Q: What is the target?

A: It is a bacterial phosphoribosylglycinamide formyltransferase, an enzyme of purine synthesis.

Q: Here is its sequence: MKKIAVFGSGNGSNFEAIAEYFQDRNDIKFVCISDKKDAFILERAKRLGIENYYVPFTNTLDFLKKNDFYLAVLAGYMRILPKEIVEYIKIINIHPSLLPDFKGMDAIKQAYEAGVEVTGVTVHYIDEGVDTGPVIAQVPVSIQVGMSLEQLEESVHKAEHQLYPQVIDHLLFNKIF

And here is the starting minibinder, 63 residues long: MSPIEKQMEQLLKQLKKAMKDGDEEEVEQLANQIEILLQLLADDPDNEELFDYYKPAYKKIRQ

This is the structural model for those sequences.
Amino acid sequence: MKKIAVFGSGNGSNFEAIAEYFQDRNDIKFVCISDKKDAFILERAKRLGIENYYVPFTNTLDFLKKNDFYLAVLAGYMRILPKEIVEYIKIINIHPSLLPDFKGMDAIKQAYEAGVEVTGVTVHYIDEGVDTGPVIAQVPVSIQVGMSLEQLEESVHKAEHQLYPQVIDHLLFNKIF
Amino acid sequence: MSPIEKQMEQLLKQLKKAMKDGDEEEVEQLANQIEILLQLLADDPDNEELFDYYKPAYKKIRQ
């Protein structure tokens, strides 16, 4: 049984995609954590029957030390984690671009306004920088002629929901083809 | 060639180079990326042909 911390500050749609992918698995357990008491990710966790906590940001390291987590997964977590946490546990994040392109906020909008034909999704390790840790996996997303920003956002989020569970499954169980 | 096909071809080319160069850390990182993409392809019936093509190509390189 590998125990995974999933951190989010808001909507938590990636958390729900992960939980649904693993819903029939008995070799993995998720604990959902938010720095925001009223974050919708906590409501998703409750509806799914997944152990969940409000943990103020300043209590994060103490919470991690009390619990035996194998991996921390960021799913819309808005805090920048300090070095002491980054050094304590492996942490992964998902970013809605083909890193290193379009770092930072509003990456989907950045790609759309730049007029590129292809953007994507990147899952990467967290290091001390913003969007700079080693890449684990990427998947491209085409930007079709005439596509609205909202349609692109939907396509990118769908790709995120497909990629993130696969990355977690691979990292935990090291499947070889 | 679709974007996913272009990405897979690039990763396979980079993997061959990393193996020839003896860069074991790069080989591991590239292998992880390719294996994750193969699992994505396997999980979507619309990608069966791509999975059937790239799985053996990957295995041949990794021998």
């Amino acid at each position: 049984m590998k125990k995974i911390a999933v951190f989010g500050s808001g909507n938590g749609s990636n958390f729900e995609a992960i939980a649904e992918y693993f819903q029939d698995r008995n070799d993995i357990k998720f604990v959902c954590i938010s720095d925001k008491k009223d974050a919708f990710i906590l409501e998703r966790a409750k509806r799914l029957g997944i152990e969940n906590y409000y943990v103020p940001f300043t209590n994060t390291l103490d919470f991690l030390k009390k619990n035996d987590f194998y991996l921390a997964v960021l799913a819309g977590y808005m805090r920048i984690l300090p070095k002491e946490i980054v050094e304590y546990i492996k942490i992964i994040n998902i970013h809605p671009s083909l890193l290193p392109d379009f770092k930072g906020m509003d990456a989907i909008k950045q790609a759309y306004e730049a007029g590129v034909e292809v953007t994507g999704v990147t899952v990467h390790y967290i290091d001390e920088g913003v969007d700079t840790g080693p890449v684990i996996a990427q998947v491209p997303v085409s930007i079709q002629v005439g596509m609205s920003l909202e349609q692109l956002e939907e396509s990118v989020h769908k790709a995120e929901h497909q990629l993130y569970p696969q990355v977690i499954d691979h990292l935990l169980f090291n499947k070889i083809f | 060639m679709s974007p996913i096909e272009k990405q897979m071809e690039q990763l396979l080319k980079q993997l061959k180079k990393a193996m020839k160069d003896g860069d074991e850390e790069e080989v591991e990182q590239l292998a992880n990326q390719i294996e994750i993409l193969l699992q994505l392809l396997a999980d979507d019936p619309d990608n069966e042909e791509l999975f059937d093509y790239y799985k053996p190509a990957y295995k041949k390189i990794r021998q």

Where do they meet?

A: The binder's three helices face a site that includes a target strand around A137 to P140, a helix around Q162 to H170, and the terminal F177. Every structure here, and every gain, loss or tie, is a computational estimate rather than a measurement.

Q: With the starting binder as the baseline, should I expect E35Y to boost binding?

A: No, expect a decline. In the binder's second helix, E35 rests against target H170 and F177. Tyrosine keeps those contacts, adds target K175 and I176, and hydrogen-bonds to the K175 backbone. These richer contacts don't explain the loss.

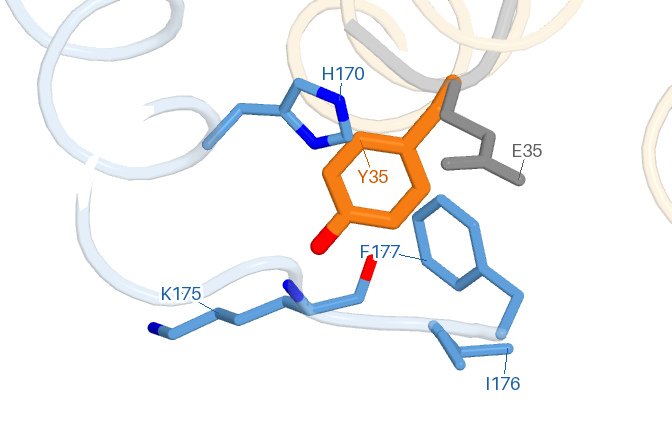
E35Y near target H170, K175, I176 and F177, with the old side chain gray, the new one orange and target residues blue. The close-ups each come from a single predicted structure, whose polar contacts are dashed; the text counts only contacts that most of the models share.

Q: Is L40A/F51I an upgrade over the baseline?

A: No, it's predicted to be a large downgrade, with no reliable placement on the target. Binder L40 normally nestles among target V139, Q162, L163 and Q166, while F51, in the binder's third helix, meets target F177. Shrinking both probably removes useful hydrophobic packing.

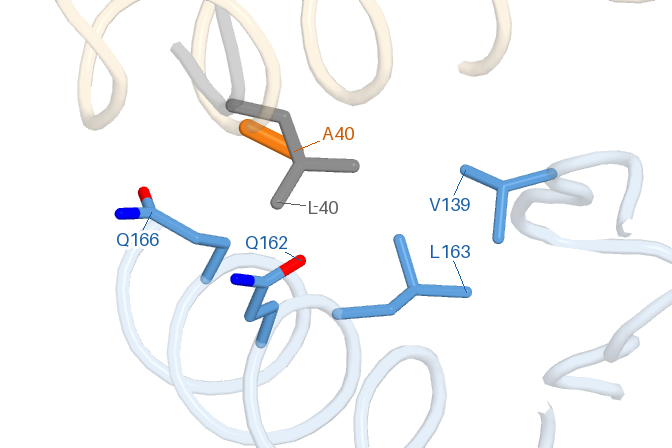
L40A with target V139, Q162, L163 and Q166.

Q: Would L40R/D43A/K55I bind weaker than the baseline, or stronger?

A: Much weaker, the prediction says, and its position is uncertain. Arginine brings charge toward target V139 and L163, alanine cannot keep binder D43's hydrogen bond to target Q166, and K55I alters a contact with target F177. Any of these could contribute.

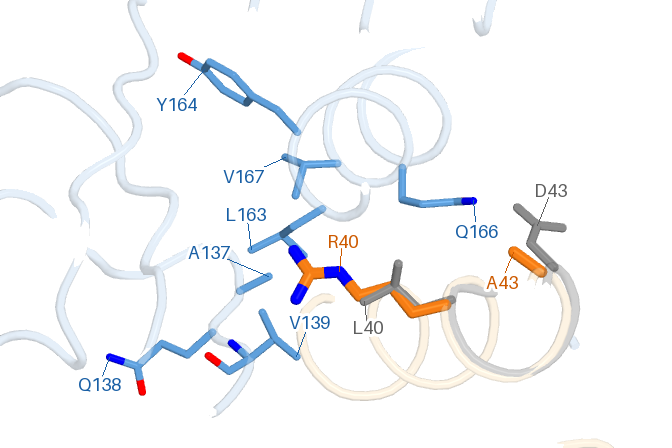
L40R and D43A laid onto the baseline's pose, with target A137, V139, L163 and Q166.

Q: Should I expect a boost from L37R/Q39H/L40F?

A: No, expect a steep decline. In the baseline, binder L37 only grazes target Q138, binder Q39 lies against target Q166 and F177, and binder L40 covers target V139 and L163. The mutant has no trustworthy pose, so its contacts can't single out a cause.

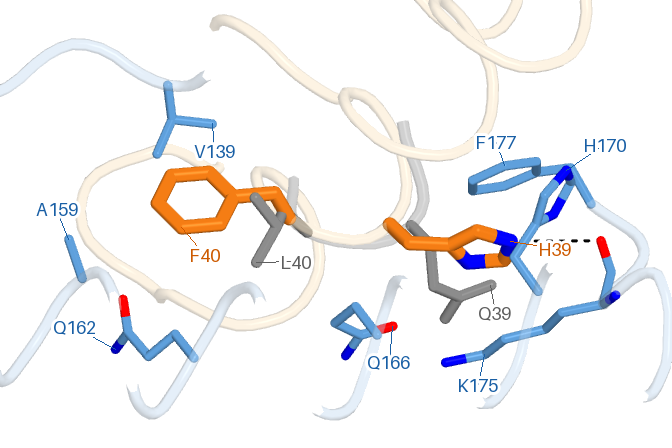
L40F and Q39H with target V139, Q162, Q166 and F177.

Q: Is L37K/K55E an upgrade?

A: No, it's a major predicted downgrade, and the binder finds no convincing position. Lysine puts charge beside target Q138, and glutamate reverses the charge of a side chain lying on target F177. Both mutants that charge binder position 37 fare badly, suggesting it prefers to be nonpolar, though neither isolates it.

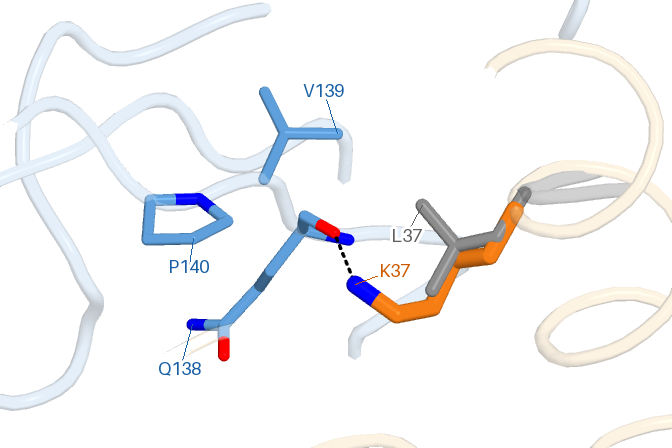
L37K with target Q138, V139 and P140.

Q: Would L40K bind weaker or stronger?

A: Far weaker in the model, with no dependable pose. This change isolates binder position 40. Leucine covers nonpolar target V139 and L163, and burying a charged amine there is probably costly.

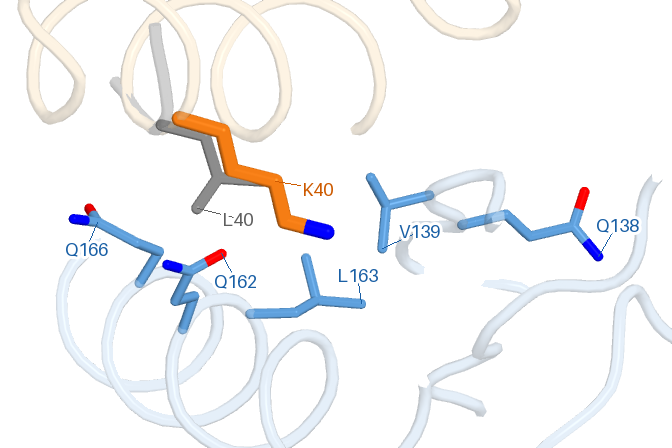
L40K laid onto the baseline's pose, with target V139, Q162, L163 and Q166.

Q: Should N32H/I36F boost binding?

A: No, expect a sharp drop, with the placement unresolved. Binder N32 touches and hydrogen-bonds to target H170, and binder I36 fits against target A137, V167 and H170. The new rings may crowd this area, but their effects can't be separated.

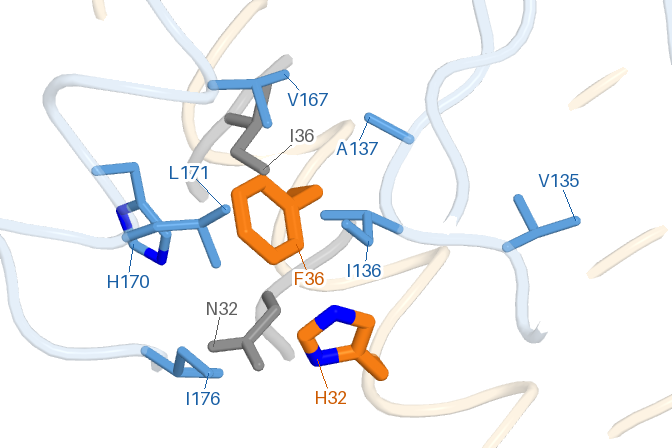
I36F and N32H with target A137, V167 and H170.

Q: Is P3A/I36L/D43S an upgrade?

A: No, it's a large computed downgrade. Alanine keeps proline's contacts with target V118 and P140, leucine adds target I136, and binder Q7 gains target P140. But serine only brushes target Q166, where aspartate makes a hydrogen bond, and binder N32 and E35 stop packing against target H170. Those losses may outweigh the gains.

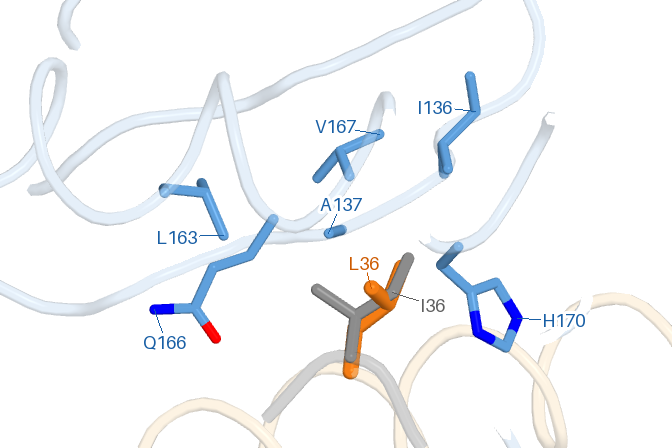
I36L with target I136, A137, V167 and H170.

Q: Would K59E bind weaker or stronger?

A: Probably neither; the predictions are roughly equal, so the baseline stays. Binder K59 leans on target F177, whereas glutamate makes no lasting contact, and binder Q39 picks up target K175. The lysine's contact looks dispensable.

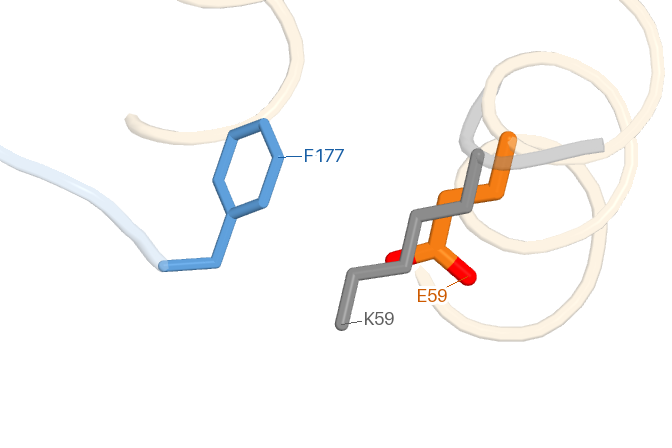
K59E with target F177.

Q: Should I expect Q7H/I36L/Q39V to boost binding?

A: No, expect a decline. Histidine trades a hydrogen bond to the target's Q138 backbone for packing against Q138 and P140. Binder positions 36 and 39 keep their partners, but binder N32 loses its packing against target H170, as does binder E35 against target F177. No single change can be blamed.

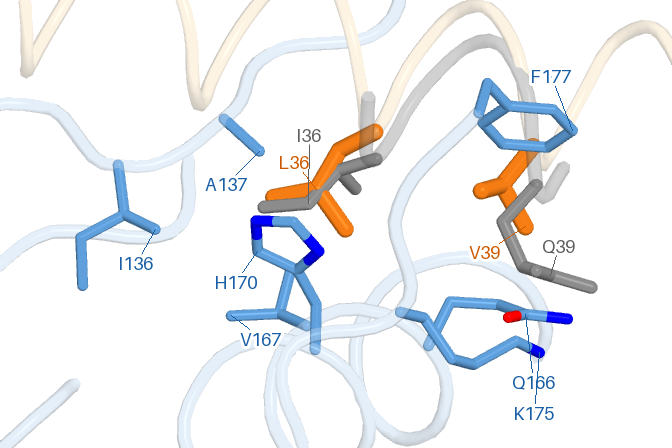
I36L and Q39V with target A137, Q166, V167, H170 and F177.

Q: Is L40F/D43S/K59L an upgrade?

A: Yes, it's a predicted upgrade, and it becomes the baseline. Phenylalanine keeps target V139, Q162 and L163, though not Q166, to which serine preserves the hydrogen bond. Binder L59 hardly reaches target F177, and binder N32 stops packing against target H170. An aromatic ring plausibly suits the nonpolar patch, but the credit belongs to the set: L40F and D43S each also appear in a much poorer mutant.

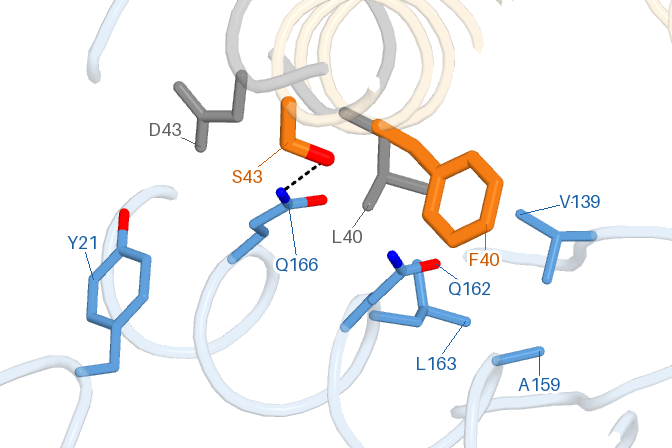
L40F and D43S with target V139, Q162, L163 and Q166.

Q: Would L38M bind weaker than this baseline, or stronger?

A: Weaker, by the prediction. Binder L38 sits against target F177, while methionine holds no steady contact, and binder K55 loses F177 too. The branched leucine may help seat that ring between the binder's second and third helices.

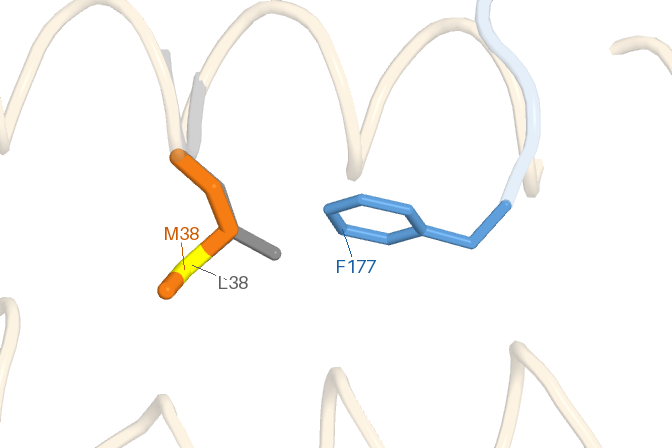
L38M with target F177.

Q: Should I expect a boost from N32V?

A: Yes, a boost is predicted, and the change carries forward. Valine replaces asparagine's hydrogen bond to target H170 with packing, while binder E35 gains a hydrogen bond to that histidine. The benefit may come from covering the ring while a neighbor meets its polar needs.

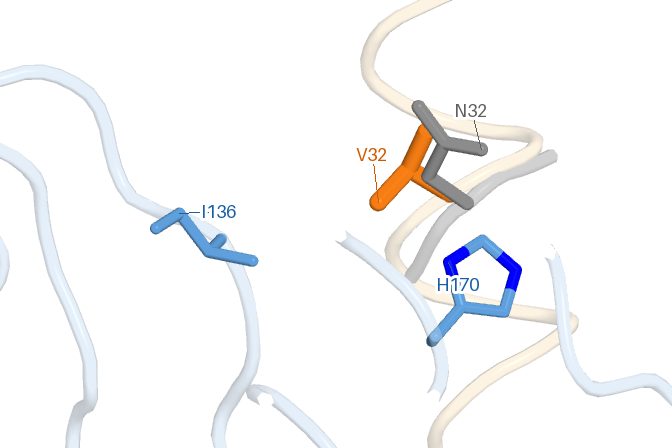
N32V with target I136 and H170.

Q: Is Q7M an upgrade?

A: Yes, it's a modelled upgrade and joins the baseline. In the binder's first helix, glutamine hydrogen-bonds to the target's Q138 backbone; methionine instead lies along Q138, V139 and P140. Its flexible, nonpolar chain seems to gain more by covering this strand than it loses with the bond.

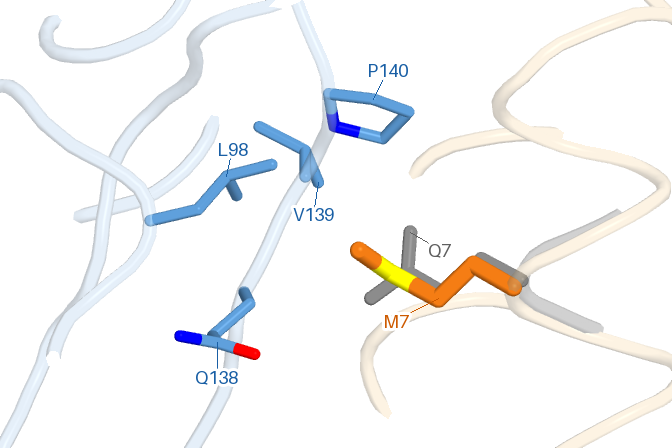
Q7M with target L98, Q138, V139 and P140.

Q: Would I36L/Q39T bind weaker or stronger?

A: Stronger, the model suggests, and both changes stay. Leucine adds target I136 to A137, V167 and H170. In this baseline, binder Q39 hydrogen-bonds to target Y21; threonine bonds to the target's F177 backbone instead and still touches Q166. Binder E35 loses its bond to target H170. Since I36L also occurs in two poorer mutants, threonine or the surrounding changes may matter, but neither is isolated.

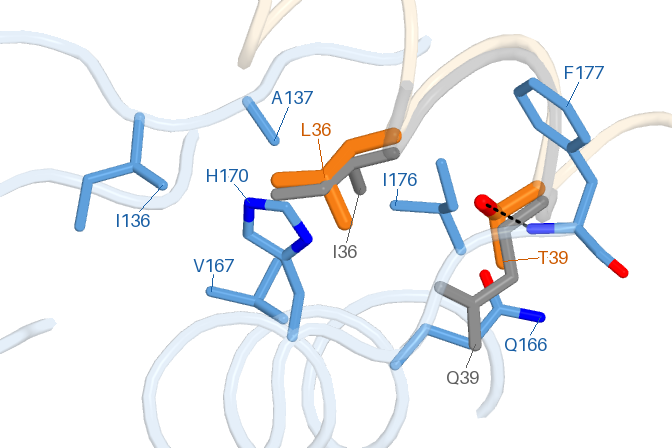
I36L and Q39T with target I136, A137, Q166, H170 and F177.

Q: Should I expect F40I to boost binding?

A: No, expect a large decline. Isoleucine keeps target V139 and L163 and gains Q166, but gives up A159 and Q162. Elsewhere, binder M7 loses target V139, binder Q33 loses target V135, and binder T39 loses its backbone bond. The shorter, beta-branched side chain may shift how the whole binder sits, so being hydrophobic seems insufficient here.

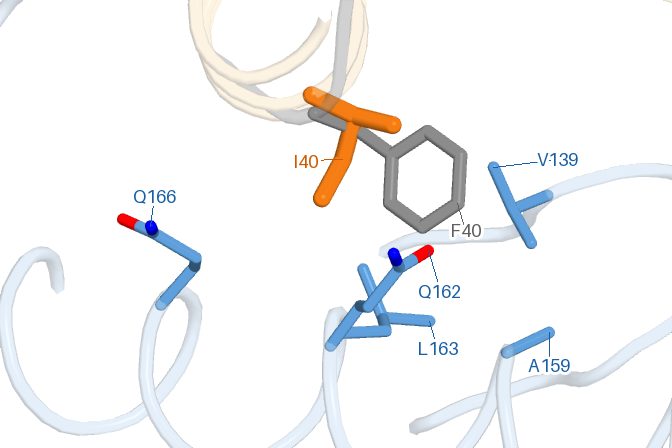
F40I with target V139, A159, Q162, L163 and Q166.

Q: Which design comes out best overall?

A: The one carrying Q7M/N32V/I36L/Q39T/L40F/D43S/K59L. It is predicted to bind far better than the start, with a confidently modelled interface.

Its sequence is: MSPIEKMMEQLLKQLKKAMKDGDEEEVEQLAVQIELLLTFLASDPDNEELFDYYKPAYLKIRQ

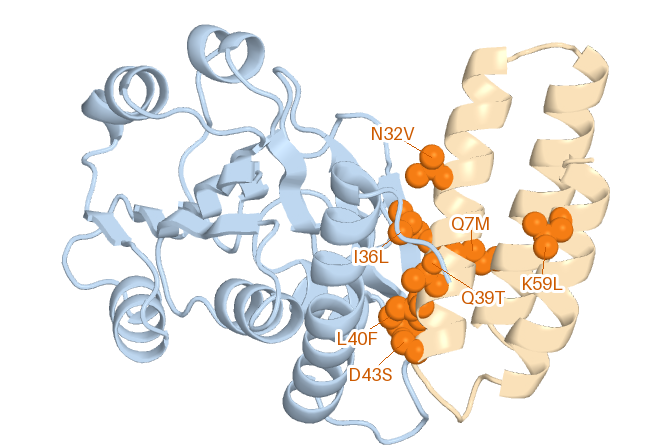
The final complex, with the target pale blue, the binder pale orange and side chains that differ from the start as orange spheres.

Q: What does this target want from a binder?

A: The predictions favor a well-fitted nonpolar center on the binder's second helix. That means phenylalanine at 40 against target V139, A159, Q162 and L163, an aliphatic side chain such as leucine at 36 against target I136, A137, V167 and H170, and valine at 32 near H170. Binder P3, I4 and M7 cover the strand around target P140, while binder L38, F51 and K55 surround target F177.

Small hydroxyl side chains at binder 39 and 43 supply hydrogen bonds, T39 to the target's F177 backbone and S43 to its Q162 and Q166, though both are favored only as parts of combinations. Binder position 59 appears tolerant.

The predictions disfavor lysine or isoleucine at binder 40, methionine at 38 and tyrosine at 35. Combined changes also cast doubt on alanine or arginine at 40, positive charge at 37, and rings at 32 and 36 together. Overall, they appear to favor a matching shape over simply touching more of the target.